Tuning a minibinder against a DUF4158 domain-containing protein

Our starting design is an 81-residue minibinder that rests its second and third helices against a DUF4158 domain-containing protein from Streptomycetaceae. All structures and binding outcomes here are computed predictions, not measurements.

The target, possibly one domain of the full protein: MRQEWSPEDVVACWTLVDGDWDLVANKTGPTRLGFSLVLKFFELEGRFPESIEEIPQEAVEYVAVLVKVLAGDFAGYSLTGRTAEYHRAQIREA

The starting binder: DPYAILKNPAVQDDLDLFRASVKEIKAEGENIERRVKILFLITVHVIKEENGLSKKQVDAVSEELNKIIKEEGLDLSFSYN

A model of the two together, with the target as the first chain:
Amino acid sequence: MRQEWSPEDVVACWTLVDGDWDLVANKTGPTRLGFSLVLKFFELEGRFPESIEEIPQEAVEYVAVLVKVLAGDFAGYSLTGRTAEYHRAQIREA
Amino acid sequence: DPYAILKNPAVQDDLDLFRASVKEIKAEGENIERRVKILFLITVHVIKEENGLSKKQVDAVSEELNKIIKEEGLDLSFSYN
């Protein structure tokens, strides 16, 4: 994943669409942001991110505004563990 | 009156989030101008799209966000285009 994104490119690639919102609907706070970012990364790359640093900061900031949370909340989302495994399973099924 | 959109509760919630986000950027202390600029642009965009804003309403929102930036102690101002 490239690391420099214009505002226009971020909006074009990282906007949640109707199907995405169905999956996000029951998530809150930090898990809502983390889930949304992993979902959109998977849609763009066809794989899951290996680290939180793979997700561009511009995308974190944009999606945080979309889902109405602070971008700093992403620091509390772990890519390893039961929550992340559950999220990945949901995303694969979609 | 393009400023009437600022009374919309959903817009007020977005303004509150913007202020909290500026505070967070300030506390981190790195790349403040660049990060606040990006935040400004995406916040205006999101409010515009969620509310179907006219050009004059976008200008009113932009003015309010620039006011918030000044209130948070940053000598910065941006334009949405």
């Amino acid at each position: 994943m490239r690391q420099e994104w214009s505002p226009e490119d971020v909006v074009a690639c990282w906007t949640l669409v109707d199907g995405d919102w169905d999956l996000v609907a029951n998530k809150t706070g930090p898990t809502r942001l983390g889930f949304s970012l992993v979902l959109k990364f998977f849609e763009l790359e066809g794989r899951f991110p290996e680290s939180i640093e793979e997700i561009p900061q511009e995308a974190v900031e944009y999606v945080a505004v979309l889902v109405k949370v602070l971008a700093g909340d992403f620091a509390g989302y772990s890519l390893t563990g039961r929550t992340a495994e559950y999220h990945r399973a949901q995303i694969r099924e979609a | 009156d393009p400023y009437a959109i600022l009374k919309n509760p959903a817009v007020q919630d977005d303004l509150d989030l913007f202020r909290a986000s500026v505070k967070e950027i300030k506390a981190e202390g790195e790349n403040i101008e660049r990060r606040v600029k990006i935040l400004f642009l995406i916040t205006v965009h999101v409010i515009k799209e969620e509310n179907g804003l006219s050009k004059k309403q976008v200008d009113a929102v932009s003015e309010e966000l620039n006011k918030i930036i000044k209130e948070e102690g940053l000598d910065l101002s941006f334009s949405y285009n």

On the binder's second helix, L17 lies against the target's K68, V69 and L70 loop, and E24 hydrogen-bonds to the backbone of target G72. On its third helix, I42 meets target E61, Y62 and V65, H45 meets target V11, and V46 meets target V65. Salt bridges flank this patch: binder D14 and E50 pair with target K68, and binder R34 and R35 with target E58 and E61, respectively.

Each trial alters the running best, initially this design, and is judged against it.

Trial 1. What is the expected effect on binding of L to K at position 17?

Result: It is expected to diminish binding. The lysine still reaches target K68 and L70 but loses the leucine's contact with target V69. A positive charge beside target K68 probably suits this loop less than a hydrophobic side chain does. We keep the starting design.

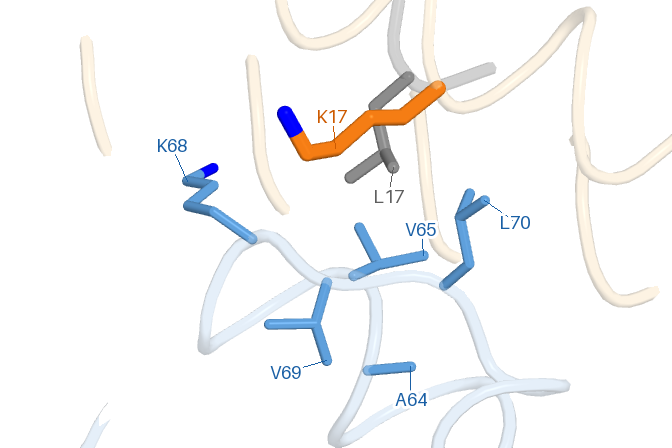
L to K at position 17 near target K68, V69 and L70, with the old side chain gray, the new one orange and target residues blue. In every panel, a dashed line is a polar contact in that particular model; some don't hold up in repeat predictions, and the text doesn't count them.

Trial 2. Does A to I at position 20 improve affinity?

Result: No, predicted affinity drops. On the second helix, alanine only grazes target L70, while isoleucine presses against it, and binder E24 loses its hydrogen bond to target G72. The branched side chain may gain its contact by disturbing the fit nearby, and it is set aside.

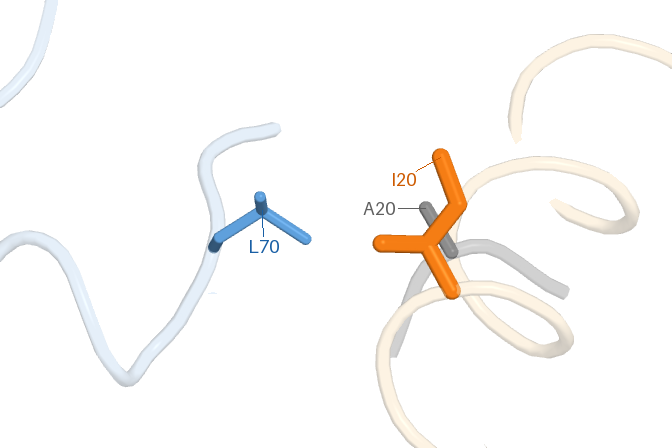
A to I at position 20, beside target L70.

Trial 3. L to A at position 17, with R to G at position 34, would impair recognition of the target. True?

Result: True, recognition is predicted to be greatly impaired. The variant cannot be placed reliably on the target, so we have no new contacts to read. It removes both the leucine that lay along the target loop and the arginine that paired with target E58. Either loss could matter, and neither substitution is kept.

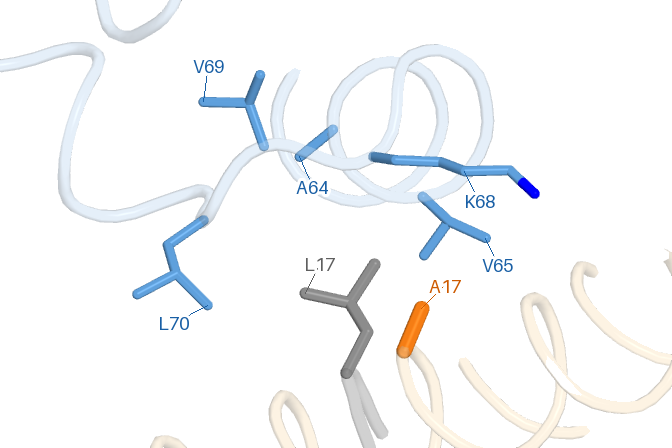
L to A at position 17, with target A64, V65, K68, V69 and L70.

Trial 4. What should we expect from I to F at position 38 together with I to G at position 42?

Result: The pair is expected to enhance binding. Both sit on the third helix. Where I38 only brushed target E58 and E61, the broad ring of F38 lies against target S6, P7, V10 and E58. Binder R34 gains contact with target E58 and a hydrogen bond to the backbone of target W5, and binder R35 reaches target Q57. Glycine, meanwhile, gives up most of the contact that I42 made. The ring seems the likelier source of the gain, though this trial alone cannot separate them. Both enter the running best.

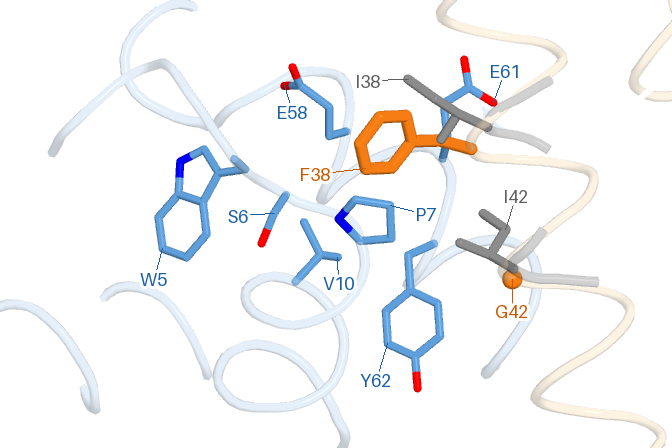
I to F at position 38 and I to G at position 42, with target W5, S6, P7, V10, E58, E61 and Y62.

Trial 5. Does affinity improve with I to N at position 25 and V to D at position 46?

Result: No, predicted affinity drops sharply, and no dependable binding arrangement emerges. Binder I25 hardly reached target E61, whereas V46 nestled against target V65 and L66. Burying a carboxylate against those hydrophobic residues is plausibly costly, but the asparagine may contribute too. Both are dropped.

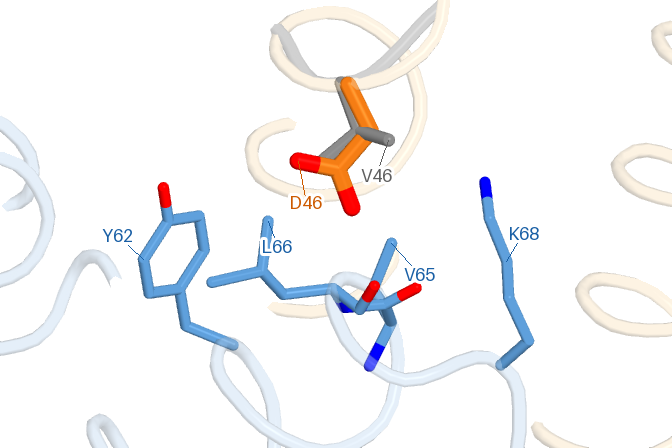
V to D at position 46, with the variant laid onto the earlier design's pose beside target Y62, V65, L66 and K68.

Trial 6. D to S at position 1 would impair recognition. True?

Result: Not true; predicted recognition improves. This residue sits in a loop at the binder's N-terminus, and neither side chain makes lasting contact with the target, so the contacts do not explain the gain. S1 joins the running best.

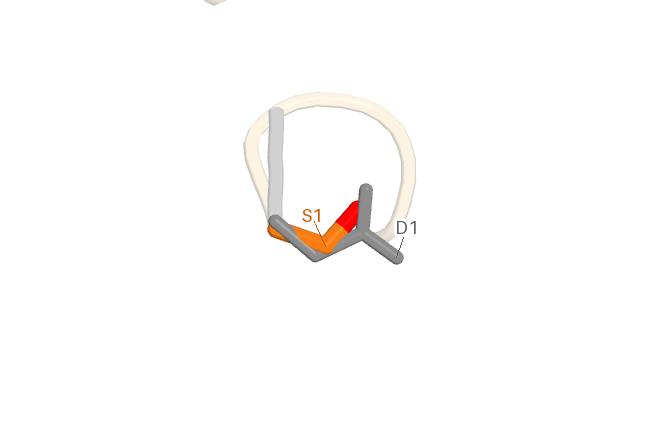
D to S at position 1, with no target residue close enough to draw.

Trial 7. How is L to E at position 17 expected to affect binding?

Result: It is expected to diminish binding greatly. Glutamate forms a salt bridge with target K68, but the leucine's snug fit along the loop is gone and the binder sits differently. Taken with the lysine variant, this suggests that the site prefers hydrophobic contact to either charge. L17 stays.

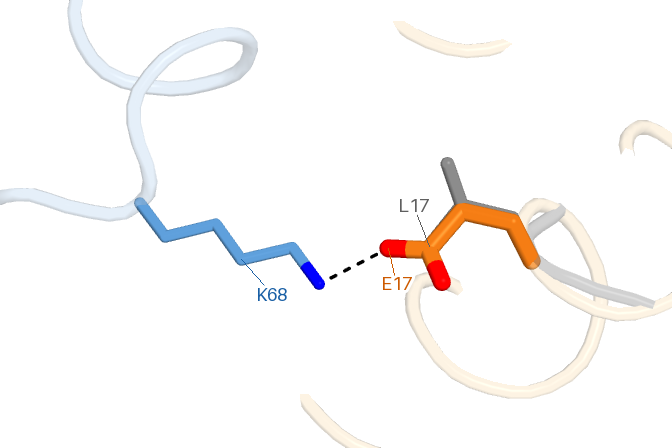
L to E at position 17 beside target K68, with the old binder laid onto the new pose.

Trial 8. Does D to Q at position 14 raise affinity?

Result: No, predicted affinity is about steady. This second-helix residue trades its salt bridge with target K68 for hydrogen bonds to that lysine and to the backbone of target V65, while binder F38 picks up target W5. The new contacts may offset the lost charge pairing. The running best keeps D14.

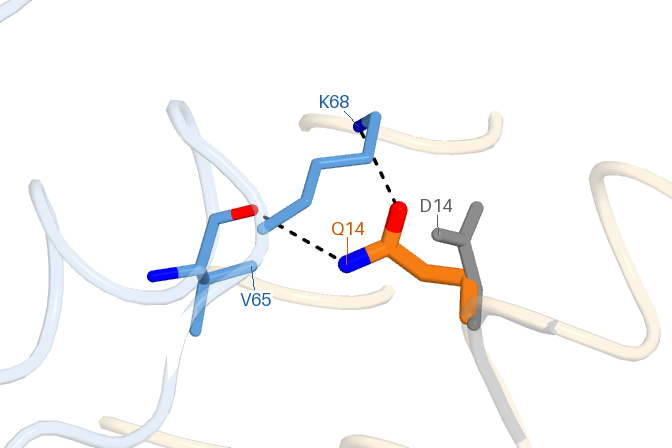
D to Q at position 14, with target V65 and K68.

Trial 9. A to G at position 20, with L to V at position 39, would impair recognition. True?

Result: True, modelled recognition suffers badly. Position 20 still only skims target L70. On the third helix, L39 had slight contact with target V65, whereas V39 leans on target E61, and binder H45 loses contact with target Y62. Glycine and valine both favor helices less than the residues they replace, which may explain more than these modest contact changes do. Neither is carried forward.

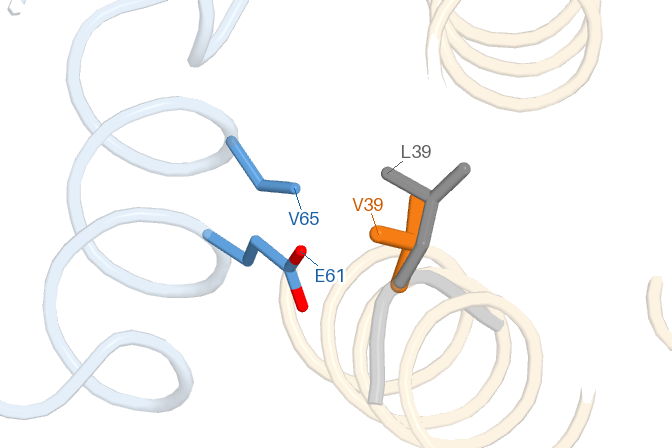
L to V at position 39, with target E61 and V65.

Trial 10. What is the expected effect of E to M at position 24 plus R to E at position 35?

Result: Binding is expected to be much weaker. The binder shifts to another pose. Its E24 had bonded to the backbone of target G72, and M24 lies against target K68 instead. Its R35 had touched target Q57 and paired with target E61, and E35 now meets target V65. Repulsion from the target's acidic E58 and E61 is a reasonable suspect, though the lost hydrogen bond could also count. The running best stands.

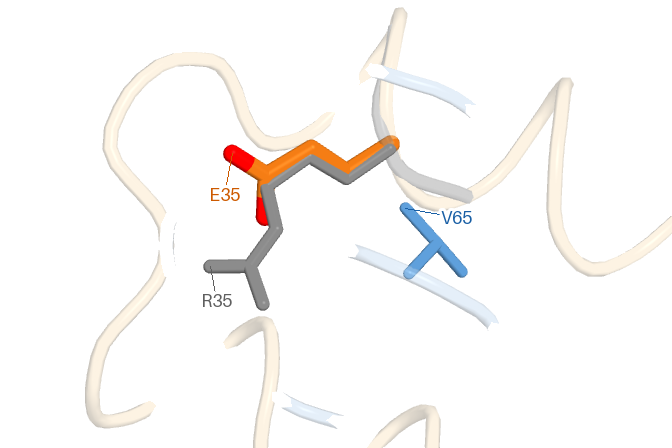
R to E at position 35 beside target V65, with the old binder laid onto the new pose.

Trial 11. Do I to L at position 25 and R to Y at position 35 improve affinity?

Result: No, computed affinity holds roughly level. Tyrosine gives up the salt bridge to target E61 and rests against target Q57 and E58. Leucine makes fuller contact with target E61 than isoleucine did, and binder E24 gains a hydrogen bond to the backbone of target A71. The positive charge at 35 thus appears replaceable, at least alongside L25. Neither substitution is adopted.

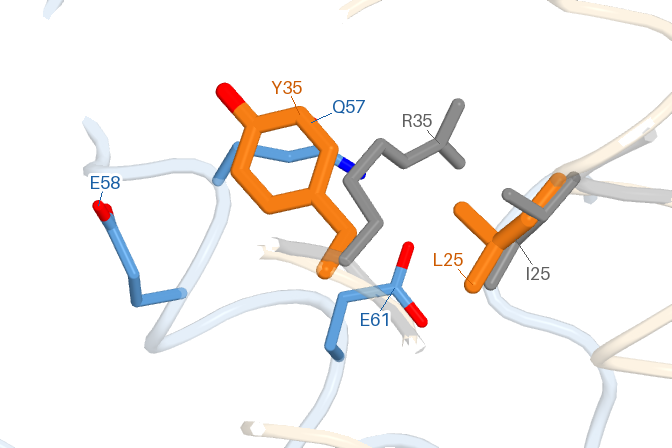
R to Y at position 35 and I to L at position 25, with target Q57, E58 and E61.

Trial 12. E to Q at position 24 would impair recognition. True?

Result: Not true; predicted recognition stays about the same. Glutamine preserves the hydrogen bond to the backbone of target G72 and also lies against that residue and target L70. Such a bond needs no charge, which probably explains the tolerance. We retain E24.

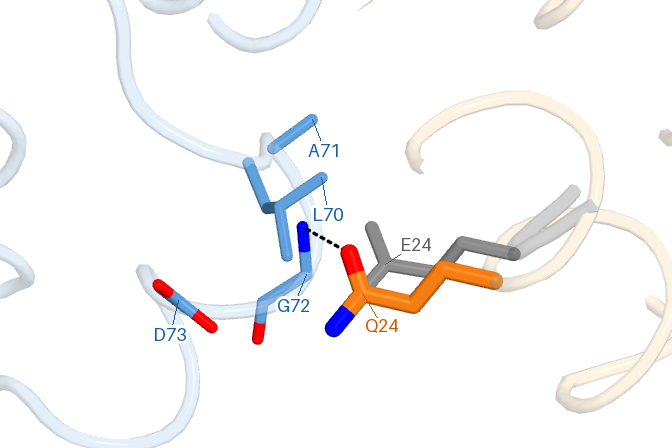
E to Q at position 24, with target L70, A71, G72 and D73.

Trial 13. What should G to I at position 42 do to binding?

Result: It is expected to enhance binding. Glycine scarcely reached target Y62 and V65, while isoleucine fits against both and against target E61. Binder F38 adds contact with target E61, and binder V46 with target Y62. In exchange, binder R34 loses its hydrogen bond to target W5, and R34 and R35 lose close packing with their glutamate partners, though the salt bridges remain. Filling the gap seems to outweigh those losses, which also suggests that F38 drove the gain in trial 4. I42 returns to the running best.

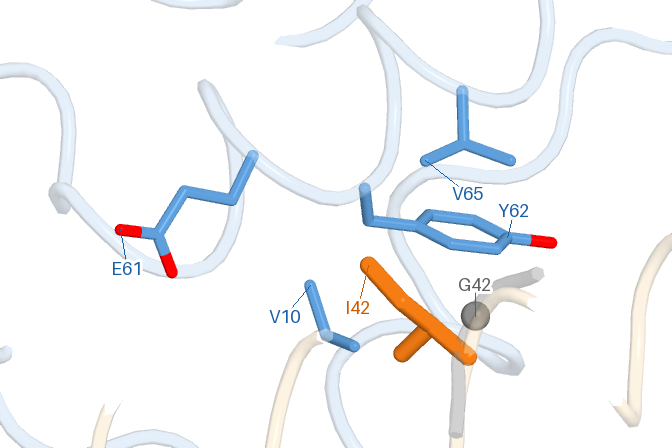
G to I at position 42, with target V10, E61, Y62 and V65.

Trial 14. Is affinity improved by A to E at position 20 with I to V at position 42?

Result: No, predicted affinity is essentially steady. Glutamate, like alanine, stays at the fringe of target L70. The smaller valine keeps only target Y62 among the isoleucine's partners, but binder F38 now reaches that tyrosine too, perhaps compensating. The running best is unchanged.

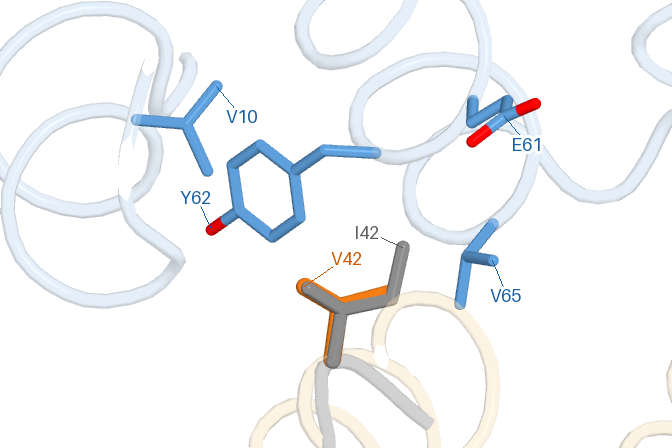
I to V at position 42, with target V10, E61, Y62 and V65.

Trial 15. E to D at position 50 would impair recognition. True?

Result: Not true; modelled recognition is much as before. The shorter acid still bridges from the third helix to target K68, which apparently suffices even though binder V46 loses touch with target Y62. E50 stays.

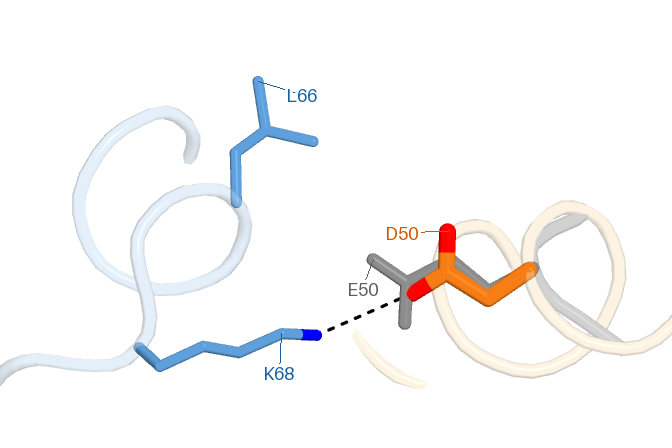
E to D at position 50, with target L66 and K68.

Trial 16. What effect on binding do we expect from S to N at position 21?

Result: It is expected to have little or no effect. Serine, on the second helix, only grazed target L70. Asparagine hydrogen-bonds to the backbone of target A71, and binder E24 gains contact with target L70. However, binder L17 lets go of target V69, and binder I42 of target V65. Gains and losses seem to cancel, and S21 remains.

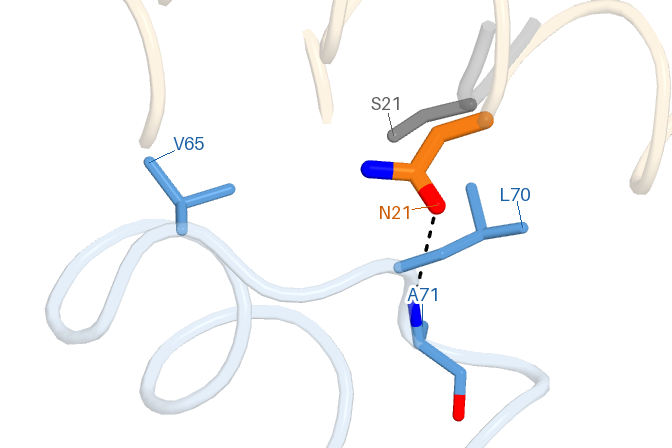
S to N at position 21, with target V65, L70 and A71.

The best design of the series comes from trial 13. It differs from the start by D to S at position 1 and I to F at position 38, has a confidently modelled interface, and is predicted to bind far better.

Its sequence: SPYAILKNPAVQDDLDLFRASVKEIKAEGENIERRVKFLFLITVHVIKEENGLSKKQVDAVSEELNKIIKEEGLDLSFSYN

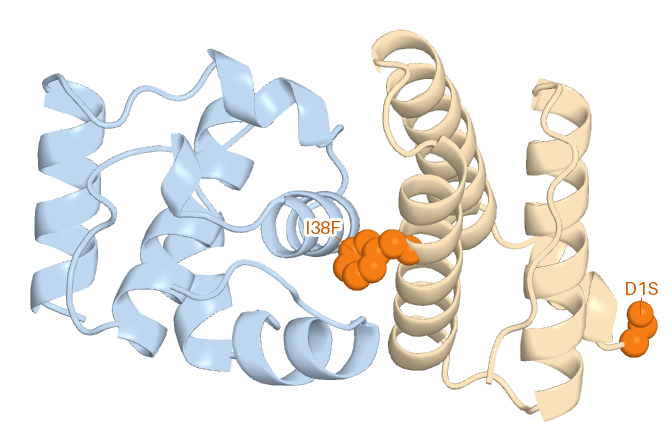
The whole final complex, with the target pale blue, the binder pale orange and the side chains that differ from the start as orange spheres.

So what does this target want from a binder? The predictions favor a hydrophobic center: leucine at 17 along the target's K68 to L70 loop, phenylalanine at 38 against target P7 and V10, isoleucine at 42 against target Y62 and V65, and valine at 46 against target V65 and L66. Binder L41 and H45 extend this surface to target P7 and V11, though neither was varied. Serine at 1 is also favored, for no evident reason at the interface.

Around that center, the predictions allow more freedom: an acid or amide at 14 and either acid at 50 facing target K68, a hydrogen-bonding side chain at 24 for target G72, and arginines at 34 and 35 facing target E58 and E61, with Y35 tolerated alongside L25. They disfavor a charge at 17, isoleucine at 20 and glycine at 42. On the weaker evidence of paired substitutions, they also caution against acids at 35 or 46, glycine at 20 or 34, and valine at 39.